User: I have two chains here and want to learn what makes a binder better. The target is an exonuclease domain-containing protein from unclassified Verrucomicrobiota, possibly one domain of it.
Target: MDFTAIDFETANCARGSICAVGLVRVENGKTVATLNTLVDPRADFDRRCMSVHGITPDDVRGAPTFPEVWQKMRPFLYDNVVAHNAAFDMSCLHAALAEYRPPDAGEFDYICTLSISRRLRGRGGNRLDELARALGIGGFRHHDAYEDAAVCAEIFKIFETRTNVNAFKKRFFPPF
The binder is a nanobody, numbered sequentially along the chain shown.
Starting binder: EVQLVESGGGLVQAGGSLRLSCVASGILDSKYLNAWYRQPPGNERDWVATIVRDVTLYADSVKGRFTVSRDNAKNTLYLQMNSLEPEDTATYYCWDGRRKIWGQGTLVTVSS

In silico complex, binder last:
Amino acid sequence: MDFTAIDFETANCARGSICAVGLVRVENGKTVATLNTLVDPRADFDRRCMSVHGITPDDVRGAPTFPEVWQKMRPFLYDNVVAHNAAFDMSCLHAALAEYRPPDAGEFDYICTLSISRRLRGRGGNRLDELARALGIGGFRHHDAYEDAAVCAEIFKIFETRTNVNAFKKRFFPPF
Amino acid sequence: EVQLVESGGGLVQAGGSLRLSCVASGILDSKYLNAWYRQPPGNERDWVATIVRDVTLYADSVKGRFTVSRDNAKNTLYLQMNSLEPEDTATYYCWDGRRKIWGQGTLVTVSS
């Protein structure tokens, strides 16, 4: 199917504190667009978050803010959106949109690769890096938003060959 | 049925410019994405540029040198290619995201 894989990194525990965006649009099995950008969250960074993804306040100086990044993302946030542990990414997007309040936010279907992995593989080994290794997808830097989105896209293509991925669809509703 | 026809390819010296056109026999709707790809000799088809609504995105290898545009009144997609390098040598294809169809391609050869 056609889909957009996404991944967010956050600066702190606030879901709207997006500091990096990775996006890969896939149509007819091929990449048709990518977005790889830092985001200035205009917020403090937690040491725990920095230890996970390595992004610091200095890295985001001069980076676009979420409203600017949204303008590049919005044409690709339509049926279907894919993320690993999509509840996290949907909560980040929901919180960021609640703050920015753009007139062009819309609904879309999304699918969680973590949910599919748990159905197919059971309870263990379902983190993105573990799943990538199990499927023979190597050589990526985990906790990089773009690389995680790209790996998620490859995993989803594999899952499309193994199960009815449409059975895992959920609906995103913008905060207004 | 809608068809896409690319044109504007040819031989050009390194540092030169070309403008590719892709004419659709049907309506190009701005809300659907259109893209350019290229296939270097003996290699896979690689993504080059995408336009959808007012948004343009580029592969890193062409960013700053290539510009994608669309004239909806003429149902035509364009790729302006500047500062061409021998590595840009490929057959260039356009893609219509609404109809999921390819053009037949136009060859670009960049001589050193």
Where on the target does it sit?

Model: The site combines a strand region, from Arg25 to Thr34, with a helix stretch from Gln71 to Phe76, plus loop residues Asp2, Asn28, Tyr78, Asp79 and Asp104. It mixes greasy surface (Val32, Ala33, Pro75, Phe76) with both charges: acidic Asp2, Glu27, Asp79 and Asp104, basic Arg25, Lys30, Lys72 and Arg74. The structures are computed, and so is every effect on binding I describe: each comes from scoring a modelled interface, not from an experiment. For the starting binder the model gives no placement worth trusting, so early explanations must stay thin.

User: Then the starting binder is our first reference. Round one is Leu33Arg, in CDR1. What is the net effect on binding?

Model: A net loss, by prediction, so the reference stays. Neither version has a reliable placement, so no contact explains the result. What certainly changes is the chemistry: a greasy side chain becomes a long, positively charged one. The loss may mean that position 33 favors a greasy group over a charge.

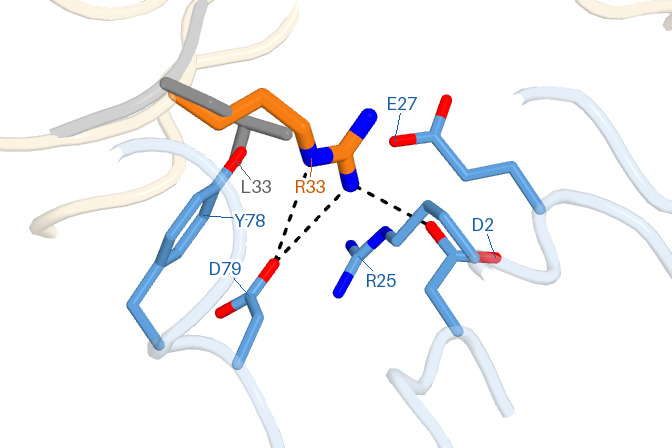
Close-up of Leu33Arg, old side chain gray, new one orange and target residues Asp2, Arg25, Glu27, Tyr78 and Asp79 blue, with the old binder laid onto the new pose. These views use one predicted model apiece and draw its polar contacts as dashes; only those that persist from model to model count as bonds in the text.

User: Next is Thr56Lys, in CDR2. Does it make this a better binder?

Model: No, and not a worse one either: the two are predicted to bind about equally well. The reference is unchanged. Lysine is longer and positively charged where threonine is small and neutral, so a swap this large with so little effect suggests that the side chain at 56 matters little here. Without a dependable model, that is only an inference.

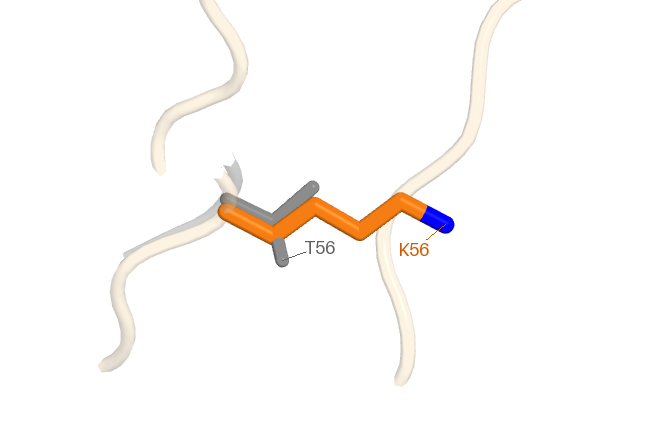
Close-up of Thr56Lys, with no target residue near enough to be drawn.

User: Back to CDR1 with Leu33Ala. Does this variant show enhanced affinity over the reference?

Model: No, its predicted affinity is diminished, and Leu33 stays. Again there are no trustworthy contacts to compare. Alanine is still nonpolar but much smaller, so the likely cost is lost greasy surface. Read with the arginine result, this hints that position 33 needs bulk as well as a nonpolar character.

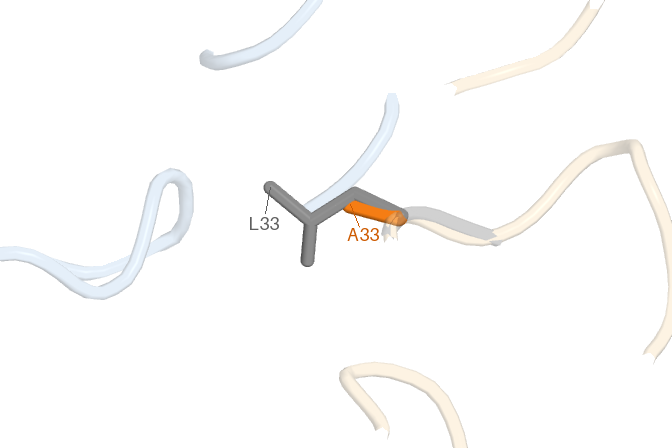
Close-up of Leu33Ala, with the old binder laid onto the new pose and no target residue near enough to be drawn.

User: Now Val55Thr, in CDR2. Would it be preferred over the reference for engaging the target?

Model: No, the reference is predicted to bind better, so Val55 stays. The two side chains are similar in size, but threonine carries a hydroxyl where valine is wholly greasy. A preference for the nonpolar group is a fair guess, though the model is too uncertain to show which target residue would feel the difference.

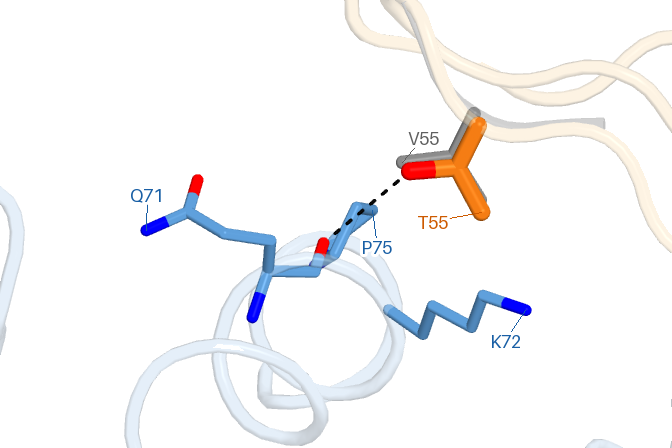
Close-up of Val55Thr, with target residues Gln71, Lys72 and Pro75.

User: In CDR3, Lys100Arg keeps the positive charge. What is the net effect?

Model: A net loss is predicted, and Lys100 is retained. Since both side chains are positively charged, charge alone can't account for it. Arginine's head group is larger and differently shaped, which may matter, but no reliable contacts are available to settle the point.

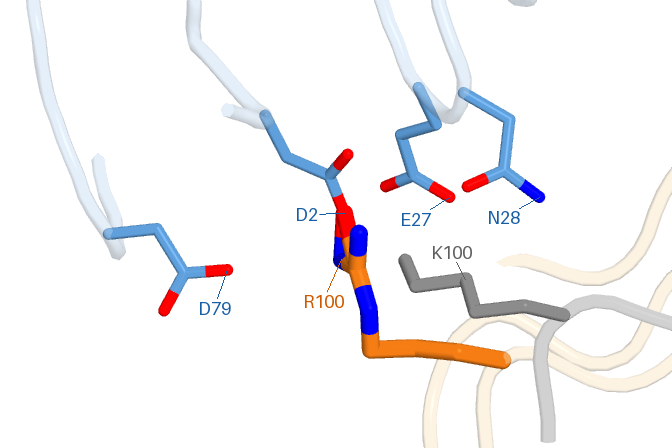
Close-up of Lys100Arg, with target residues Asp2, Glu27, Asn28 and Asp79.

User: Also in CDR3, Gly97Ser puts a small hydroxyl where there is no side chain at all. Is the result a better binder?

Model: Yes, it is predicted to be better, and Ser97 becomes part of the reference. Glycine has no side chain to offer, and its contacts could not be modelled with confidence. Serine is modelled with a hydrogen bond to the target's Glu27. That new polar contact with an acidic residue plausibly contributes to the gain.

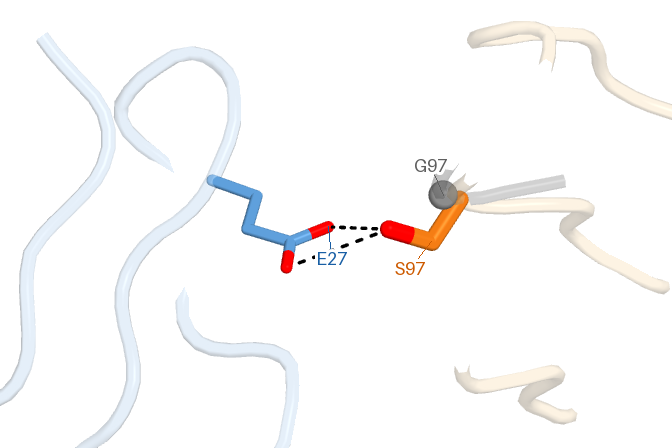
Close-up of Gly97Ser, with target residue Glu27.

User: With Ser97 in place, take Leu33Phe in CDR1. Does it show enhanced affinity over the new reference?

Model: No, affinity is predicted to be greatly diminished, so Leu33 stays. In the reference, Leu33 now lies against the target's Val32. With phenylalanine the model no longer gives a placement to rely on. The ring is greasy too, so polarity isn't the problem; perhaps its larger size doesn't suit the interface as it stands.

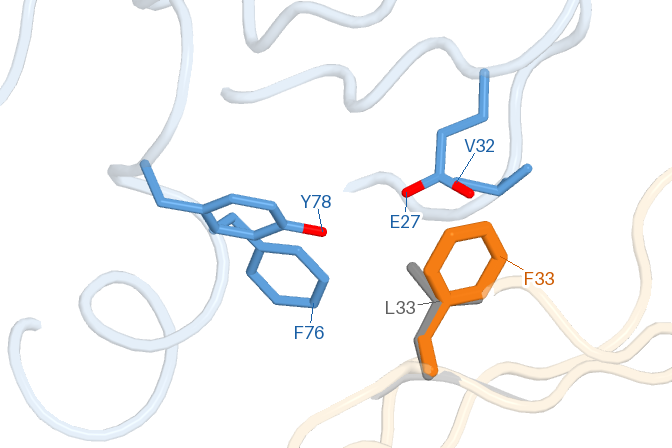
Close-up of Leu33Phe laid onto the earlier design's pose, with target residues Glu27, Val32, Phe76 and Tyr78.

User: The next round pairs two CDR2 changes, Val52Ala/Leu57Phe. Would that variant be preferred over the reference?

Model: Yes, it is predicted to bind far better, and both changes are carried forward. Residue 52 touches the target's Pro75 and Phe76 before and after, now with a smaller side chain. Leu57 touches only Phe76, whereas Phe57 also reaches Ala33 and Thr34.

The binder shifts as well. Tyr32 now meets Tyr78, and Leu33 trades Val32 for Glu27 and Phe76, while Tyr37 loses its hydrogen bond to the backbone of Thr31 and its contact with Val32. The broader aromatic contact at 57 probably helps, but this round can't divide the credit between the two changes.

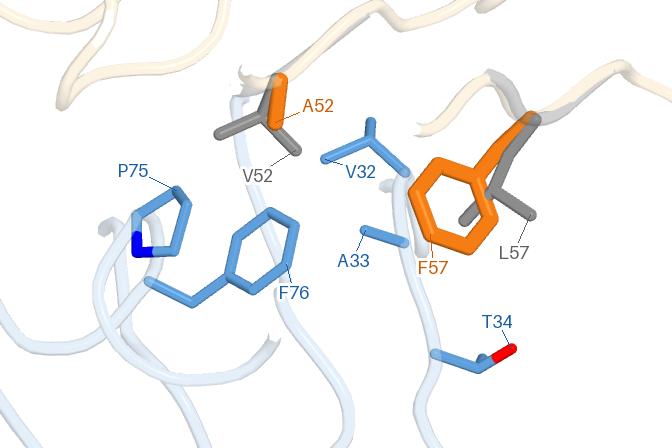
Close-up of Val52Ala/Leu57Phe, with the old binder laid onto the new pose and target residues Val32, Ala33, Thr34, Pro75 and Phe76.

User: Now a pair across two loops: Ala52Ile in CDR2 and Ser97Tyr in CDR3. What is the net effect of Ala52Ile/Ser97Tyr?

Model: A large net loss is predicted, and Ala52 and Ser97 both stay. In the reference, Ala52 rests against Pro75 and Phe76, and Ser97 hydrogen-bonds to Glu27 and Tyr78. Neither replacement has a dependable placement. Both side chains are much bulkier than the ones they replace, so crowding is a reasonable suspicion, but the blame can't be assigned to either one.

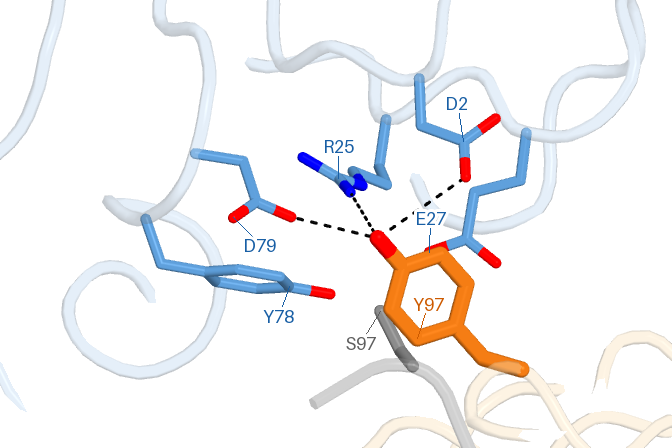
Close-up of Ser97Tyr, with target residues Asp2, Arg25, Glu27, Tyr78 and Asp79.

User: Leu33Phe comes up again, this time with Ala52, Phe57 and Ser97 around it. Does it make a better binder now?

Model: Yes, a better one by prediction, and Phe33 joins the reference. Leu33 touches Glu27 and Phe76; Phe33 touches those two plus Arg25, Val32 and Tyr78. Lys31 also gains contact with Asp104 and Trp95 with Glu27, while Ser97 gives up its hydrogen bond to Glu27.

A large aromatic ring suits this mostly greasy pocket, it seems, once the surroundings allow it. The same change is predicted to do great harm in the earlier setting, so its value depends on context.

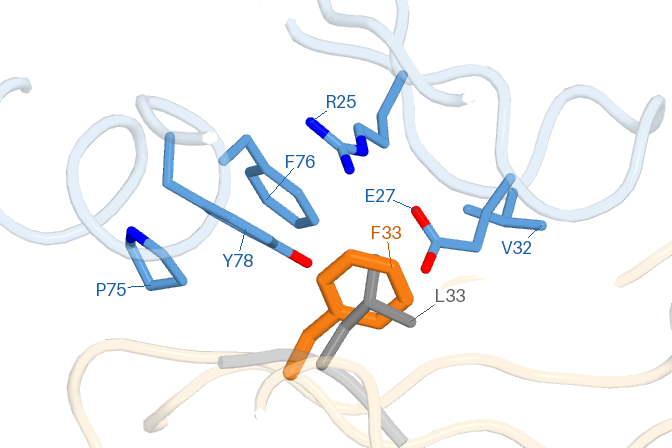
Close-up of Leu33Phe, with target residues Arg25, Glu27, Val32, Pro75, Phe76 and Tyr78.

User: Two more CDR2 changes together: Thr50Ile/Arg53His. Is affinity enhanced over the reference?

Model: No, it is predicted to fall sharply, and the reference stands. Thr50 hydrogen-bonds to the backbone of Val32; Ile50 can only make greasy contact with that residue. Arg53 hydrogen-bonds to Gln71, both side chain and backbone, lies against Arg74 and Pro75, and forms a salt bridge with Asp104. His53 keeps only a contact with Gln71. Phe33 also loses Arg25, Glu27 and Val32. Lost polar and charged contacts probably explain much of the drop, but the two changes aren't separated here.

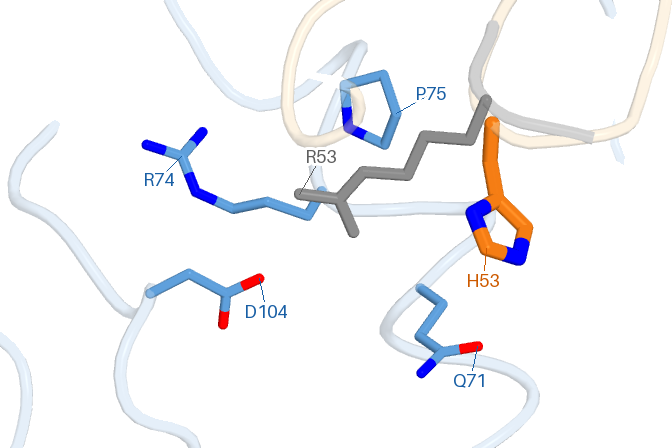
Close-up of Arg53His, with target residues Gln71, Arg74, Pro75 and Asp104.

User: What about Ser30Arg in CDR1 with Ala52Leu in CDR2? Would Ser30Arg/Ala52Leu be preferred?

Model: No, the reference is predicted to bind far better. Ser30 makes only marginal contact with Pro75, and Arg30 finds no lasting partner. Leu52 still touches Pro75 but loses Phe76. The binder shifts, Lys31 leaves Arg74 and Asp104, and Glu44 loses its salt bridge with Lys30. Leucine's extra bulk at 52 may push the interface out of place, though Arg30 could share the blame.

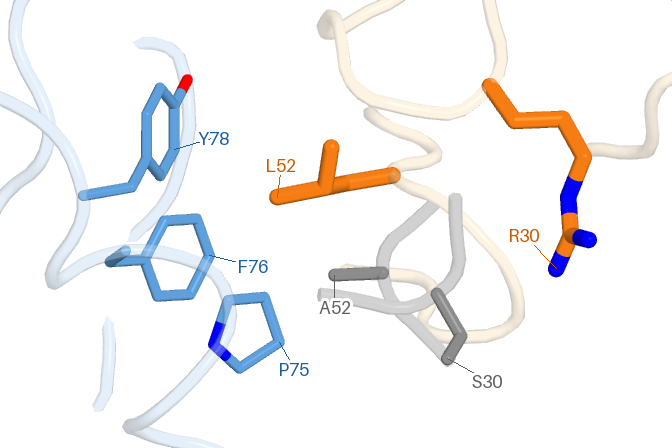
Close-up of Ser30Arg/Ala52Leu, with target residues Pro75, Phe76 and Tyr78.

User: Phe57Ile, in CDR2, comes alone. What is its net effect?

Model: A large net loss is predicted, so Phe57 stays. Phe57 covers Ala33, Thr34 and Phe76, while Ile57 holds on to Ala33 only. Farther off, Tyr37 loses its hydrogen bond to the backbone of Glu27 and its contact with Asn28, and Glu44 loses its salt bridge with Lys30. Isoleucine is greasy but smaller and not aromatic, so greasiness alone seems insufficient here.

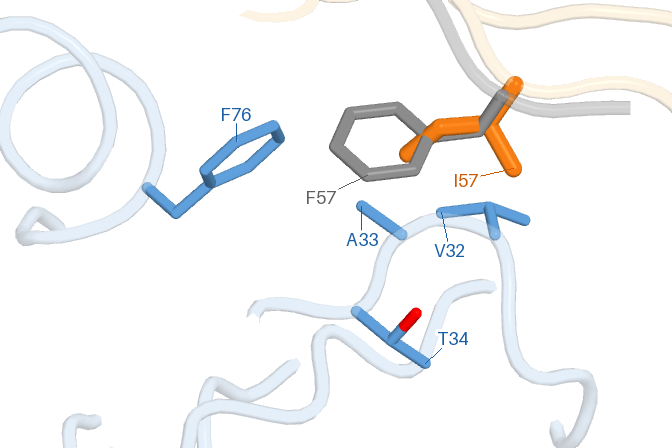
Close-up of Phe57Ile, with target residues Val32, Ala33, Thr34 and Phe76.

User: And Arg53His without any change at 50: does it give a better binder?

Model: No, a far worse one by prediction, and Arg53 stays. As in the paired round, His53 keeps a contact with Gln71 but loses the hydrogen bonds there, the contacts with Arg74 and Pro75, and the salt bridge with Asp104. Phe33 also loses Val32, and Tyr37 loses Glu27 and Asn28. Histidine is shorter and usually much less charged, a poor stand-in for arginine beside an acidic residue. This change alone is enough for a large predicted loss, which leaves the share of Thr50Ile in the earlier pair unknown.

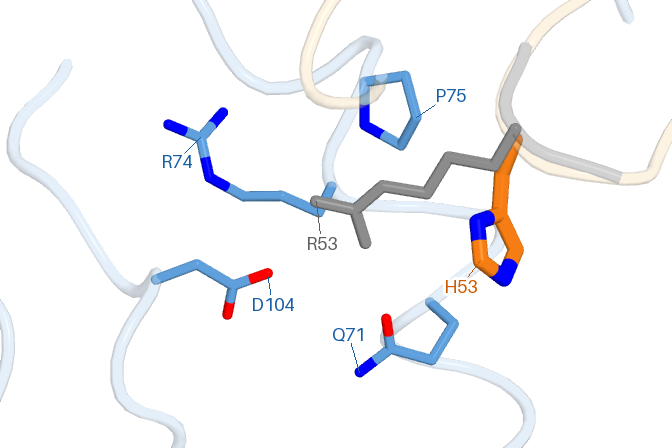
Close-up of Arg53His on its own, with target residues Gln71, Arg74, Pro75 and Asp104.

User: Now Phe33Asn in CDR1 with Lys100Tyr in CDR3. Does Phe33Asn/Lys100Tyr show enhanced affinity?

Model: No, affinity is predicted to be far lower, and both original residues stay. Phe33 touches Arg25, Glu27, Val32, Phe76 and Tyr78. Lys100 forms salt bridges with Asp2, Glu27 and Asp79, despite the like charge of Arg25 nearby. Neither replacement has a trustworthy placement. Asparagine is small and polar, and tyrosine lacks lysine's positive charge, so either could hurt; the round doesn't say which does more.

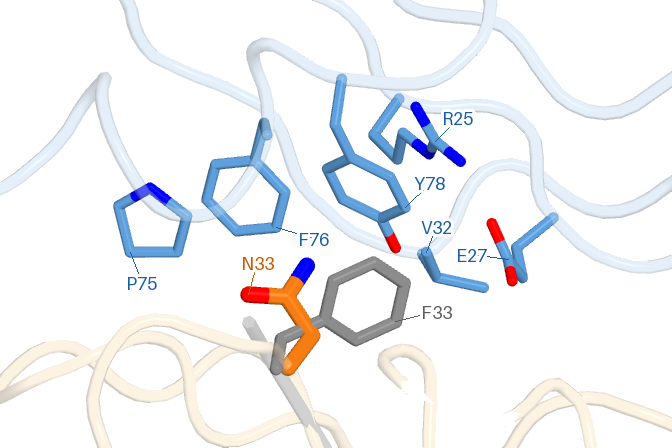
Close-up of Phe33Asn laid onto the earlier design's pose, with target residues Arg25, Glu27, Val32, Pro75, Phe76 and Tyr78.

User: So which design comes out best overall?

Model: The reference that carries Leu33Phe, Val52Ala, Leu57Phe and Gly97Ser. It is predicted to bind far better than the starting binder, and its modelled interface is a confident one. Whether it binds in reality is unknown.
Best design: EVQLVESGGGLVQAGGSLRLSCVASGILDSKYFNAWYRQPPGNERDWVATIARDVTFYADSVKGRFTVSRDNAKNTLYLQMNSLEPEDTATYYCWDSRRKIWGQGTLVTVSS

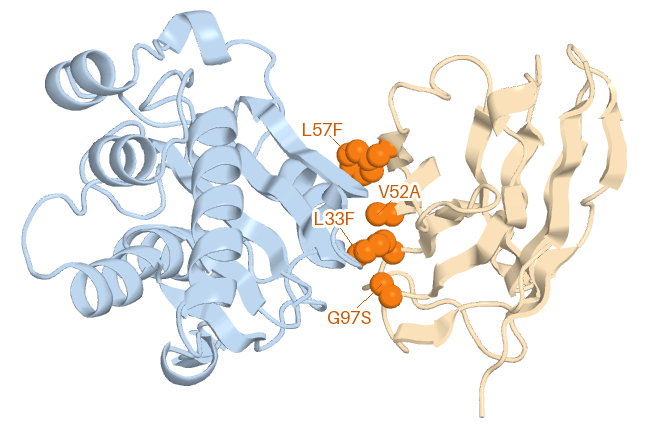
The whole final complex, target pale blue and binder pale orange, with the side chains that differ from the starting binder shown as orange spheres.

User: What does this target want from a binder, then?

Model: The predictions favor large aromatic rings over the greasy patch. Position 57 wants phenylalanine, since isoleucine alone costs a great deal. Position 33 wants phenylalanine too, but only in the setting that has Ala52 and Phe57; arginine and alanine both lose to leucine there in the starting binder.

Position 52, against Pro75 and Phe76, appears to want a small side chain. Isoleucine and leucine both fail there, though each arrives with a second change. Position 97 does well with serine, near Glu27 and Tyr78; tyrosine there is doubtful for the same reason.

Charge matters at the edges. Arg53 should stay, for Gln71 and Asp104. Lys100 faces the acidic Asp2, Glu27 and Asp79, and neither arginine nor, in a paired round, tyrosine replaces it well. Val55, which touches Lys72 in the final model, is better left greasy than made threonine, while 56 looks tolerant, at least in the starting binder. Thr50 remains unresolved.

The framework contributes as well: Glu44 and Asp46 pair with Lys30, and Tyr37 hydrogen-bonds at Glu27 and Asn28. Those positions are never varied, so their importance is inferred from contacts alone. What the predictions advise against is trimming the aromatics at 33 and 57, adding bulk at 52, or giving up the positive charges at 53 and 100.